A phenylalanine on a strand of the target, a glyoxalase from Actinomycetes, lies at the heart of this site. The starting design, a 93-residue minibinder, packs a helix against it and pairs a strand of its own with the target's.

Target sequence: MSDGITMLFVETHNWGKTAKFLQRVGFSLDFETDHNSGQLSNGDGAPVFVAEVPESQEPRMGVVVAVPDESVDAELDVVTPFEDTHYGTREMTVRDPDGRTWILRAPK

Starting binder: SKEREKKKKELLEAIKNAKDSEEKSNLGMQLYYFIKSVGKIKGVDIKSLVLVVKGGKIILTMNEKVYEFVYENIVKDFEKLFKEANIEVKVKD

Folding the sequences together gives this model.
Amino acid sequence: MSDGITMLFVETHNWGKTAKFLQRVGFSLDFETDHNSGQLSNGDGAPVFVAEVPESQEPRMGVVVAVPDESVDAELDVVTPFEDTHYGTREMTVRDPDGRTWILRAPK
Amino acid sequence: SKEREKKKKELLEAIKNAKDSEEKSNLGMQLYYFIKSVGKIKGVDIKSLVLVVKGGKIILTMNEKVYEFVYENIVKDFEKLFKEANIEVKVKD
């Protein structure tokens, strides 16, 4: 059971250029950290969180799915069980049949 | 409400006492969502809100006005924003 896609995460090698790209597409800055990361949104849609990663790391993009609680289907392919994040959320990482990872976020 | 006021106080104290830039950034994010959830300050709708964590400051742009908060004074200065229009951060015009 899910409450839908709540956020897109985007990794980048250059926070400033990626944030500028998103602004040109129609997103607006919500907040910026001093870690070359931040959140952009476009009104009612899911926000985009952008984070800089090292050049040695392939930048990835993924989805965060809101779930009502931590009682998820036992047959999910769990990469990381629910744990606290430093953002104050509870998140689990699962793998889809094609090997892509998805983040499930439960209320804390 | 009492719960909202309690959350505000706890968050501002946490920001004041934040030890490193990661904690300051996370608390800045929480402050952004708190202000957004309030929706109005002194009866004025919050129509645009941007929060930037930078060095020893939080820079808040709210309805095109810029407010700067240094961490050691944030409890006092931010509470004044909620009670009075006396945080004078607009450096231009």

All structures and outcomes here are computed, so experiments might show something different. Each candidate mutates the incumbent, the best binder so far, and is compared with it.

## Candidate 1

Binder V53, on the pairing strand, makes a backbone hydrogen bond with target E32 and rests on T33. Claim: V53L makes a better binder. Agree or disagree?

Prediction: Disagree; it is about equal, so V53 stays. Leucine keeps both contacts and reaches target F31, to no evident benefit.

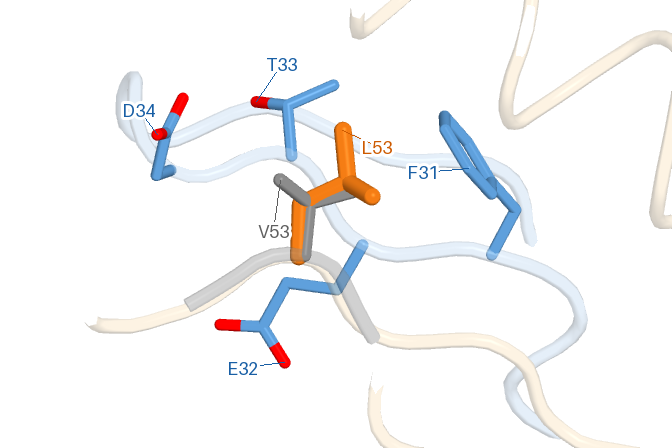
V53L beside target F31, E32, T33 and D34, with the old side chain gray, the new one orange and target residues blue. Here and below, any dashes link polar atoms that lie close in one sampled model; only those that persist from model to model count as bonds in the text.

## Candidate 2

Binder E22, on the interface helix, has a backbone hydrogen bond to target H35. Is E22D harmful or helpful?

Prediction: Neither, apparently, and E22 remains. Aspartate hydrogen-bonds to target H35 and H86 and leans on H86, but these bonds may only replace bonds to water.

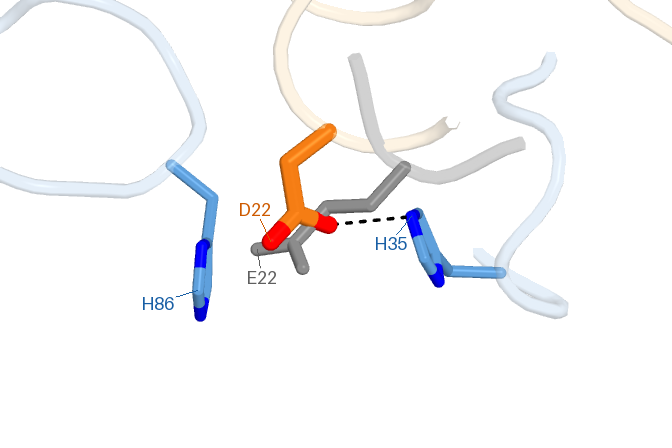
E22D with target H35 and H86.

## Candidate 3

Binder Y33, on the helix, lies against target F31 and hydrogen-bonds to Q39, while strand residue V52 touches target E32. Could Y33F+V52A weaken the interaction?

Prediction: Yes, probably by a lot, and the pair is dropped. No reliable complex emerges. Losing the hydroxyl that bonds to target Q39, or shrinking the strand side chain, could be responsible.

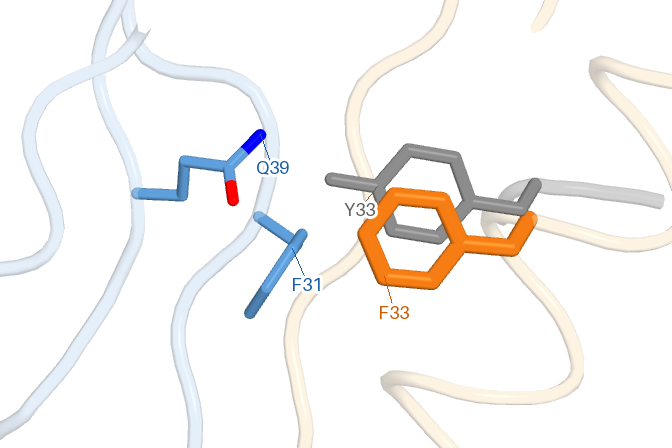
Y33F with target F31 and Q39.

## Candidate 4

Binder Y32, on the helix, hydrogen-bonds to target D30 and covers D30 and F31. Will Y32L let the binder engage the target more strongly?

Prediction: No, far less strongly, so Y32 stays. The binder's placement becomes uncertain. Leucine has neither a flat ring nor a hydrogen-bond donor in its side chain, and either may matter.

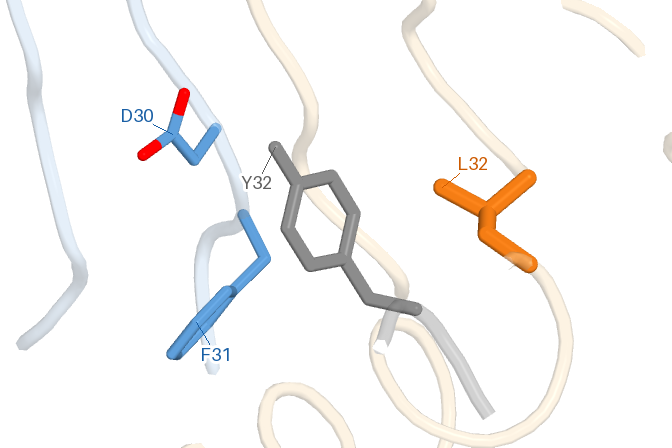
Y32L overlaid on the earlier pose, with target D30 and F31.

## Candidate 5

Assume E22L is introduced, replacing the binder glutamate that has a backbone hydrogen bond to target H35. Does binding drop?

Prediction: No, it rises, and this becomes the incumbent. Leucine lies against target H35 and H86, and binder L51 gains contact with target F31. Since aspartate brought no gain, these histidine rings may prefer a nonpolar neighbor to an acid at this position.

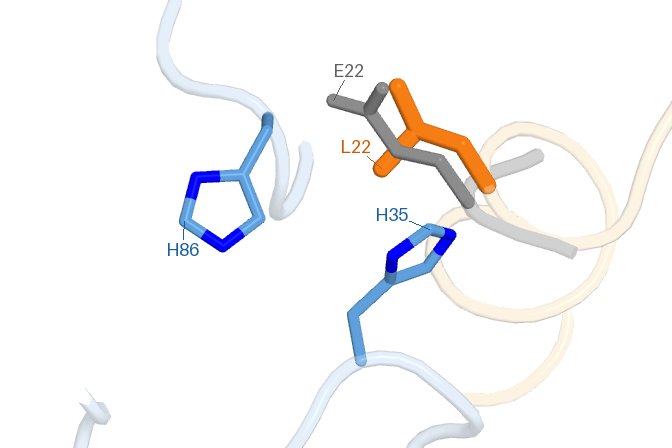
E22L with target H35 and H86.

## Candidate 6

On the binder strand, V50 rests on target L29, and V52 now only grazes L29 and E32. Claim: V50W+V52Y improves on the incumbent. Agree or disagree?

Prediction: Disagree; it binds far worse and is discarded. The model cannot settle on a binding position. One or both large rings may crowd the paired strands.

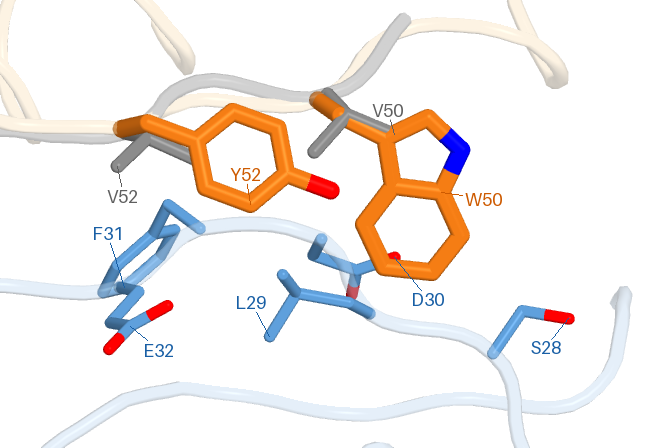
V50W+V52Y overlaid on the earlier pose, with target S28 through E32.

## Candidate 7

Binder Y32 still bonds to target D30 and covers D30 and F31. Is Y32N harmful or helpful?

Prediction: Very harmful, apparently, so tyrosine is kept. No dependable pose results. Asparagine can donate a hydrogen bond but is short and has no ring, which suggests that polarity alone is insufficient.

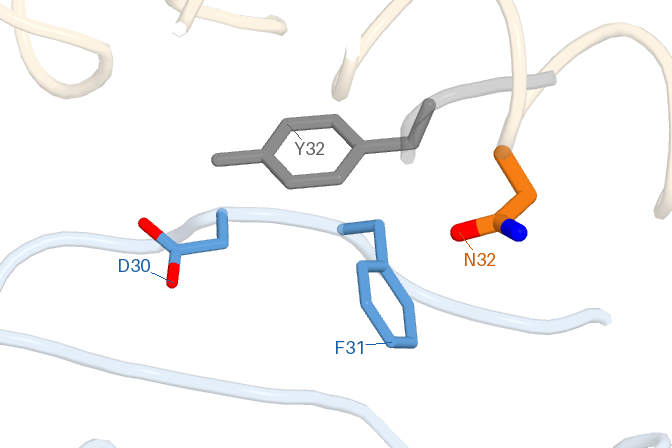
Y32N overlaid on the earlier pose, with target D30 and F31.

## Candidate 8

Binder Y32 holds target D30 and F31, while V52 brushes L29 and E32. Could Y32W+V52T weaken the interaction?

Prediction: Unlikely; it should strengthen it, and both mutations carry forward. Tryptophan covers target D30 and F31 and hydrogen-bonds to the D30 backbone. Threonine settles against target E32, and binder S21 regains a hydrogen bond to target D34. A broad ring with a donor plausibly suits this patch, as does a polar strand residue beside glutamate, but their contributions cannot be separated.

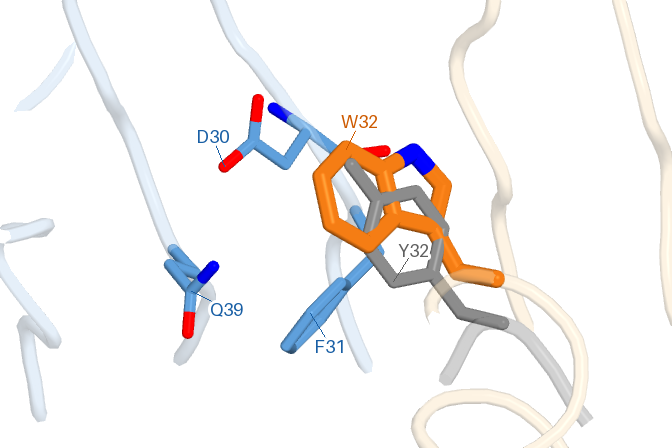
Y32W with target D30, F31 and Q39.

## Candidate 9

On the binder helix, M29 touches target F31 and Y33 hydrogen-bonds to target Q39. Will M29W+Y33S give stronger engagement?

Prediction: No, much weaker, and the incumbent stands. The complex is poorly defined. Tryptophan may be too bulky beside target F31, or serine too short to reach Q39.

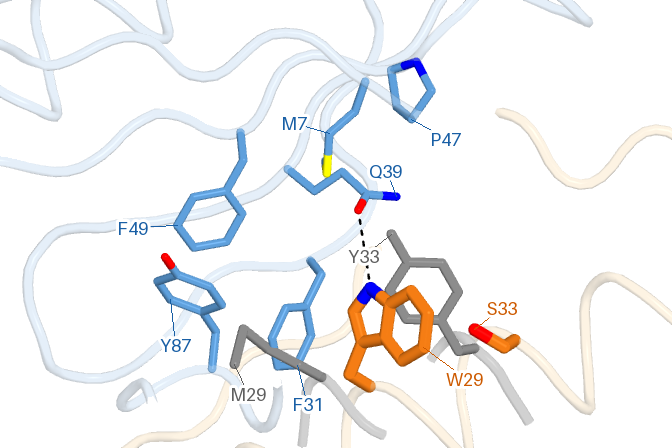
M29W+Y33S with target M7, F31, Q39, P47, F49 and Y87.

## Candidate 10

Binder L49, in the loop before the pairing strand, hardly meets target L29 and D30. Assume L49N is introduced. Does binding drop?

Prediction: Yes, steeply, so L49 stays. No convincing pose is found. Such faint contacts do not explain the loss; leucine may instead support the binder's own fold.

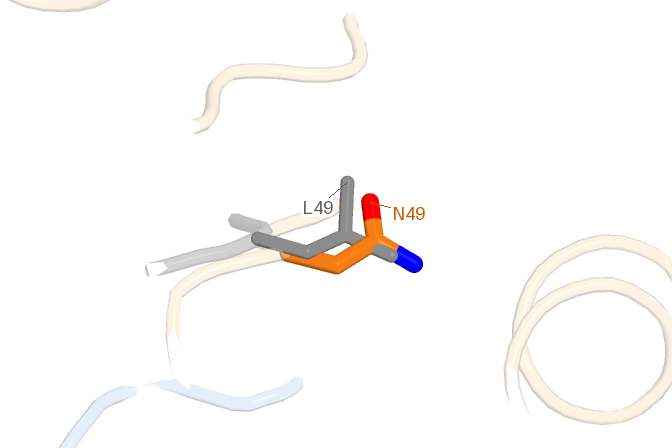
L49N, with no target residue near enough to draw.

## Candidate 11

Binder M29 rests on target F31, and strand residue K54 skims target D34. Claim: M29I+K54M beats the incumbent. Agree or disagree?

Prediction: Disagree; it binds far worse and is set aside. Isoleucine touches target F31 and Y87, methionine still skims D34, and binder S21 loses its bond to D34. A branched residue in the helix, or the loss of positive charge near an acidic patch, might contribute.

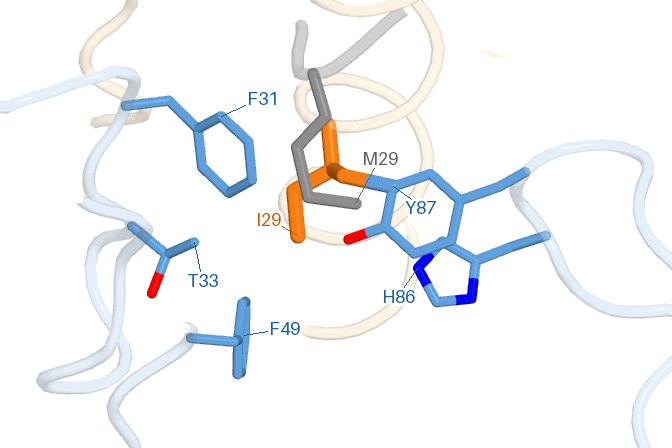
M29I with target F31, T33, F49, H86 and Y87.

## Candidate 12

On the binder helix, N26 hydrogen-bonds to the backbone of target H86, and M29 touches target F31. Is N26V+M29K harmful or helpful?

Prediction: Neither, apparently, so the incumbent is unchanged. Valine meets target Y87 and G88, while lysine lies along F31 and bonds to the Y87 backbone. Binder T52 gains a hydrogen bond to target E32, L22 touches H35, and S21 trades its D34 bond for simple contact. Lysine's flexible chain may stand in for methionine, with gains and losses cancelling.

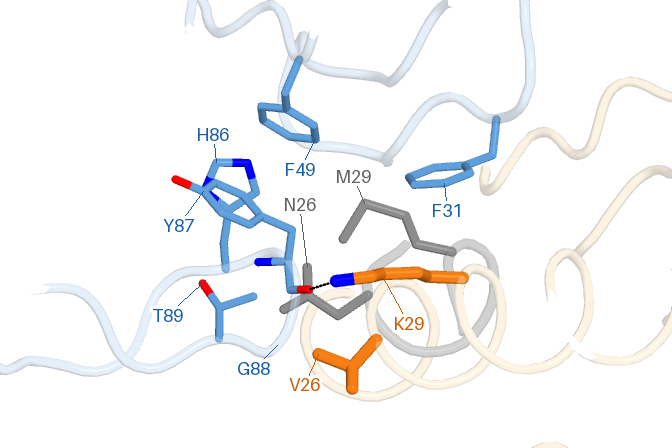
N26V+M29K with target F31, F49, H86, Y87, G88 and T89.

## Candidate 13

Binder W32 covers target D30 and F31 and bonds to the D30 backbone. Could W32N weaken the interaction?

Prediction: Yes, it likely weakens it greatly, and W32 stays. The binder has no trustworthy placement. As with the earlier leucine and asparagine, the missing aromatic ring is the probable cause.

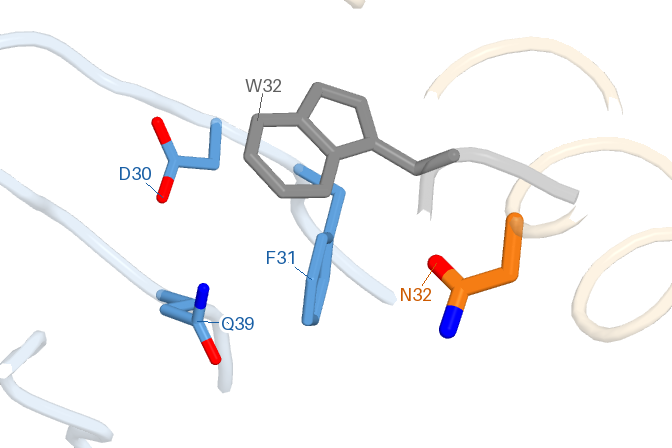
W32N overlaid on the earlier pose, with target D30, F31 and Q39.

## Candidate 14

Binder V50 sits against target L29. Will V50L let the binder engage more strongly?

Prediction: No, about as strongly, so valine remains. Leucine keeps target L29 and adds F31. The position seems to tolerate a slightly larger aliphatic group without rewarding it.

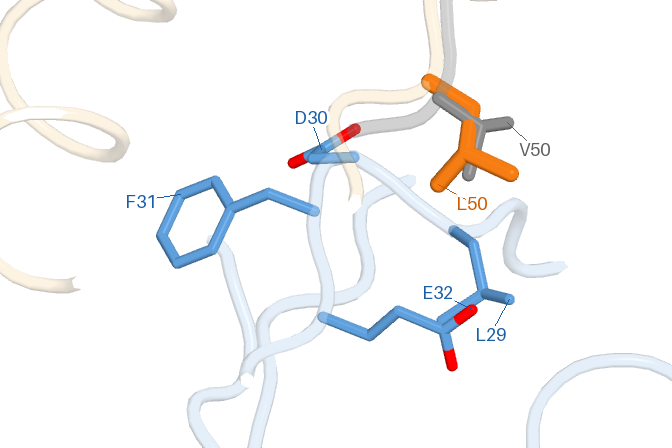
V50L with target L29, D30, F31 and E32.

## Candidate 15

Binder N26 bonds to the backbone of target H86, and T52 rests on target E32. Assume N26Y+T52A is introduced. Does binding drop?

Prediction: Yes, sharply, and neither mutation is kept. Tyrosine trades the H86 bond for contact with target Y87 and G88, and alanine scarcely reaches E32. Binder K54 gains a salt bridge with target E32, and S21 switches its bond from D34 to H35. The valine variant also lost the H86 bond yet held level, so tyrosine's bulk or alanine's small size is a likelier cause.

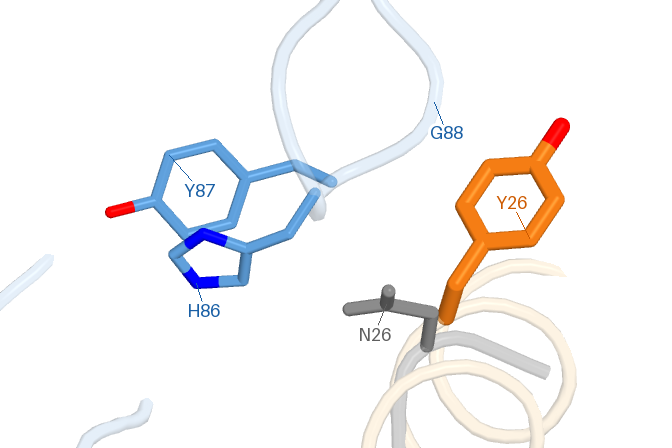
N26Y with target H86, Y87 and G88.

## Candidate 16

On the binder helix, L22 leans on target H86 and S25 on target T33. Claim: L22I+S25D makes a better binder. Agree or disagree?

Prediction: Agree, it binds better and becomes the incumbent. Isoleucine rests on target H35. Aspartate keeps T33 and hydrogen-bonds to H35 and the D34 backbone. Binder S21 shifts its bond from target D34 to H35, V53 touches T33, and G55 adds a backbone bond to D34. This network probably steadies the target loop, though neither mutation is tested alone.

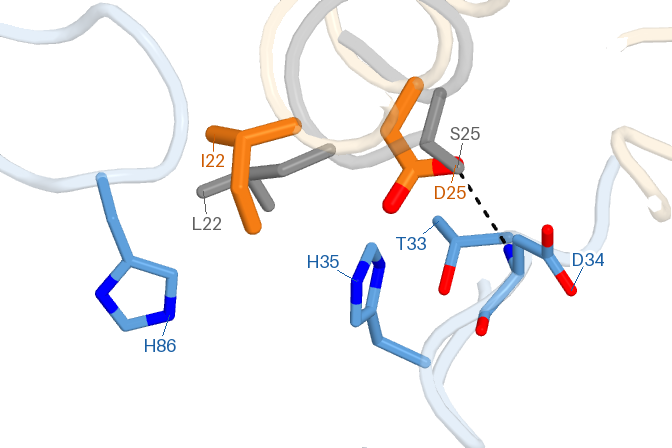
L22I+S25D with target T33, D34, H35 and H86.

## What the target favors

The best design carries E22I+S25D+Y32W+V52T and is predicted to bind far better than the start.

Final binder: SKEREKKKKELLEAIKNAKDSIEKDNLGMQLWYFIKSVGKIKGVDIKSLVLTVKGGKIILTMNEKVYEFVYENIVKDFEKLFKEANIEVKVKD

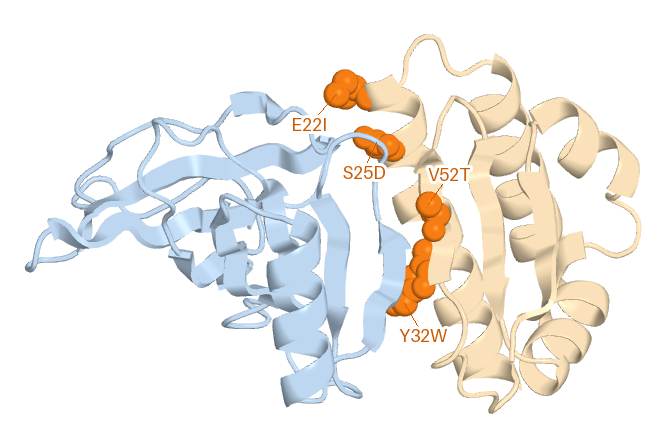
The whole final complex, with the target pale blue, the binder pale orange and the changed side chains as orange spheres.

The predictions favor a binder strand whose backbone pairs with target D30, E32 and D34 through binder positions 51, 53 and 55. Modest side chains suit it: valine or leucine at 50 and 53, and threonine or valine at 52.

On the binder helix, the clearest preference is an aromatic hydrogen-bond donor at 32, covering target D30 and F31. The best design also surrounds F31 with binder M29 and Y33, the latter reaching target Q39. Toward the target's histidine loops, the predictions favor an aliphatic residue at binder 22, with aspartate at 25 in the best pairing and S21 and N26 supplying further hydrogen bonds.

They argue against removing the ring at binder 32 or replacing L49 with asparagine. Alanine at 52, large rings at 26, 29, 50 or 52, replacements for Y33, and M29I+K54M also warrant caution, although each mutation fares badly only as part of a pair. Extra contacts alone often leave predicted binding no stronger.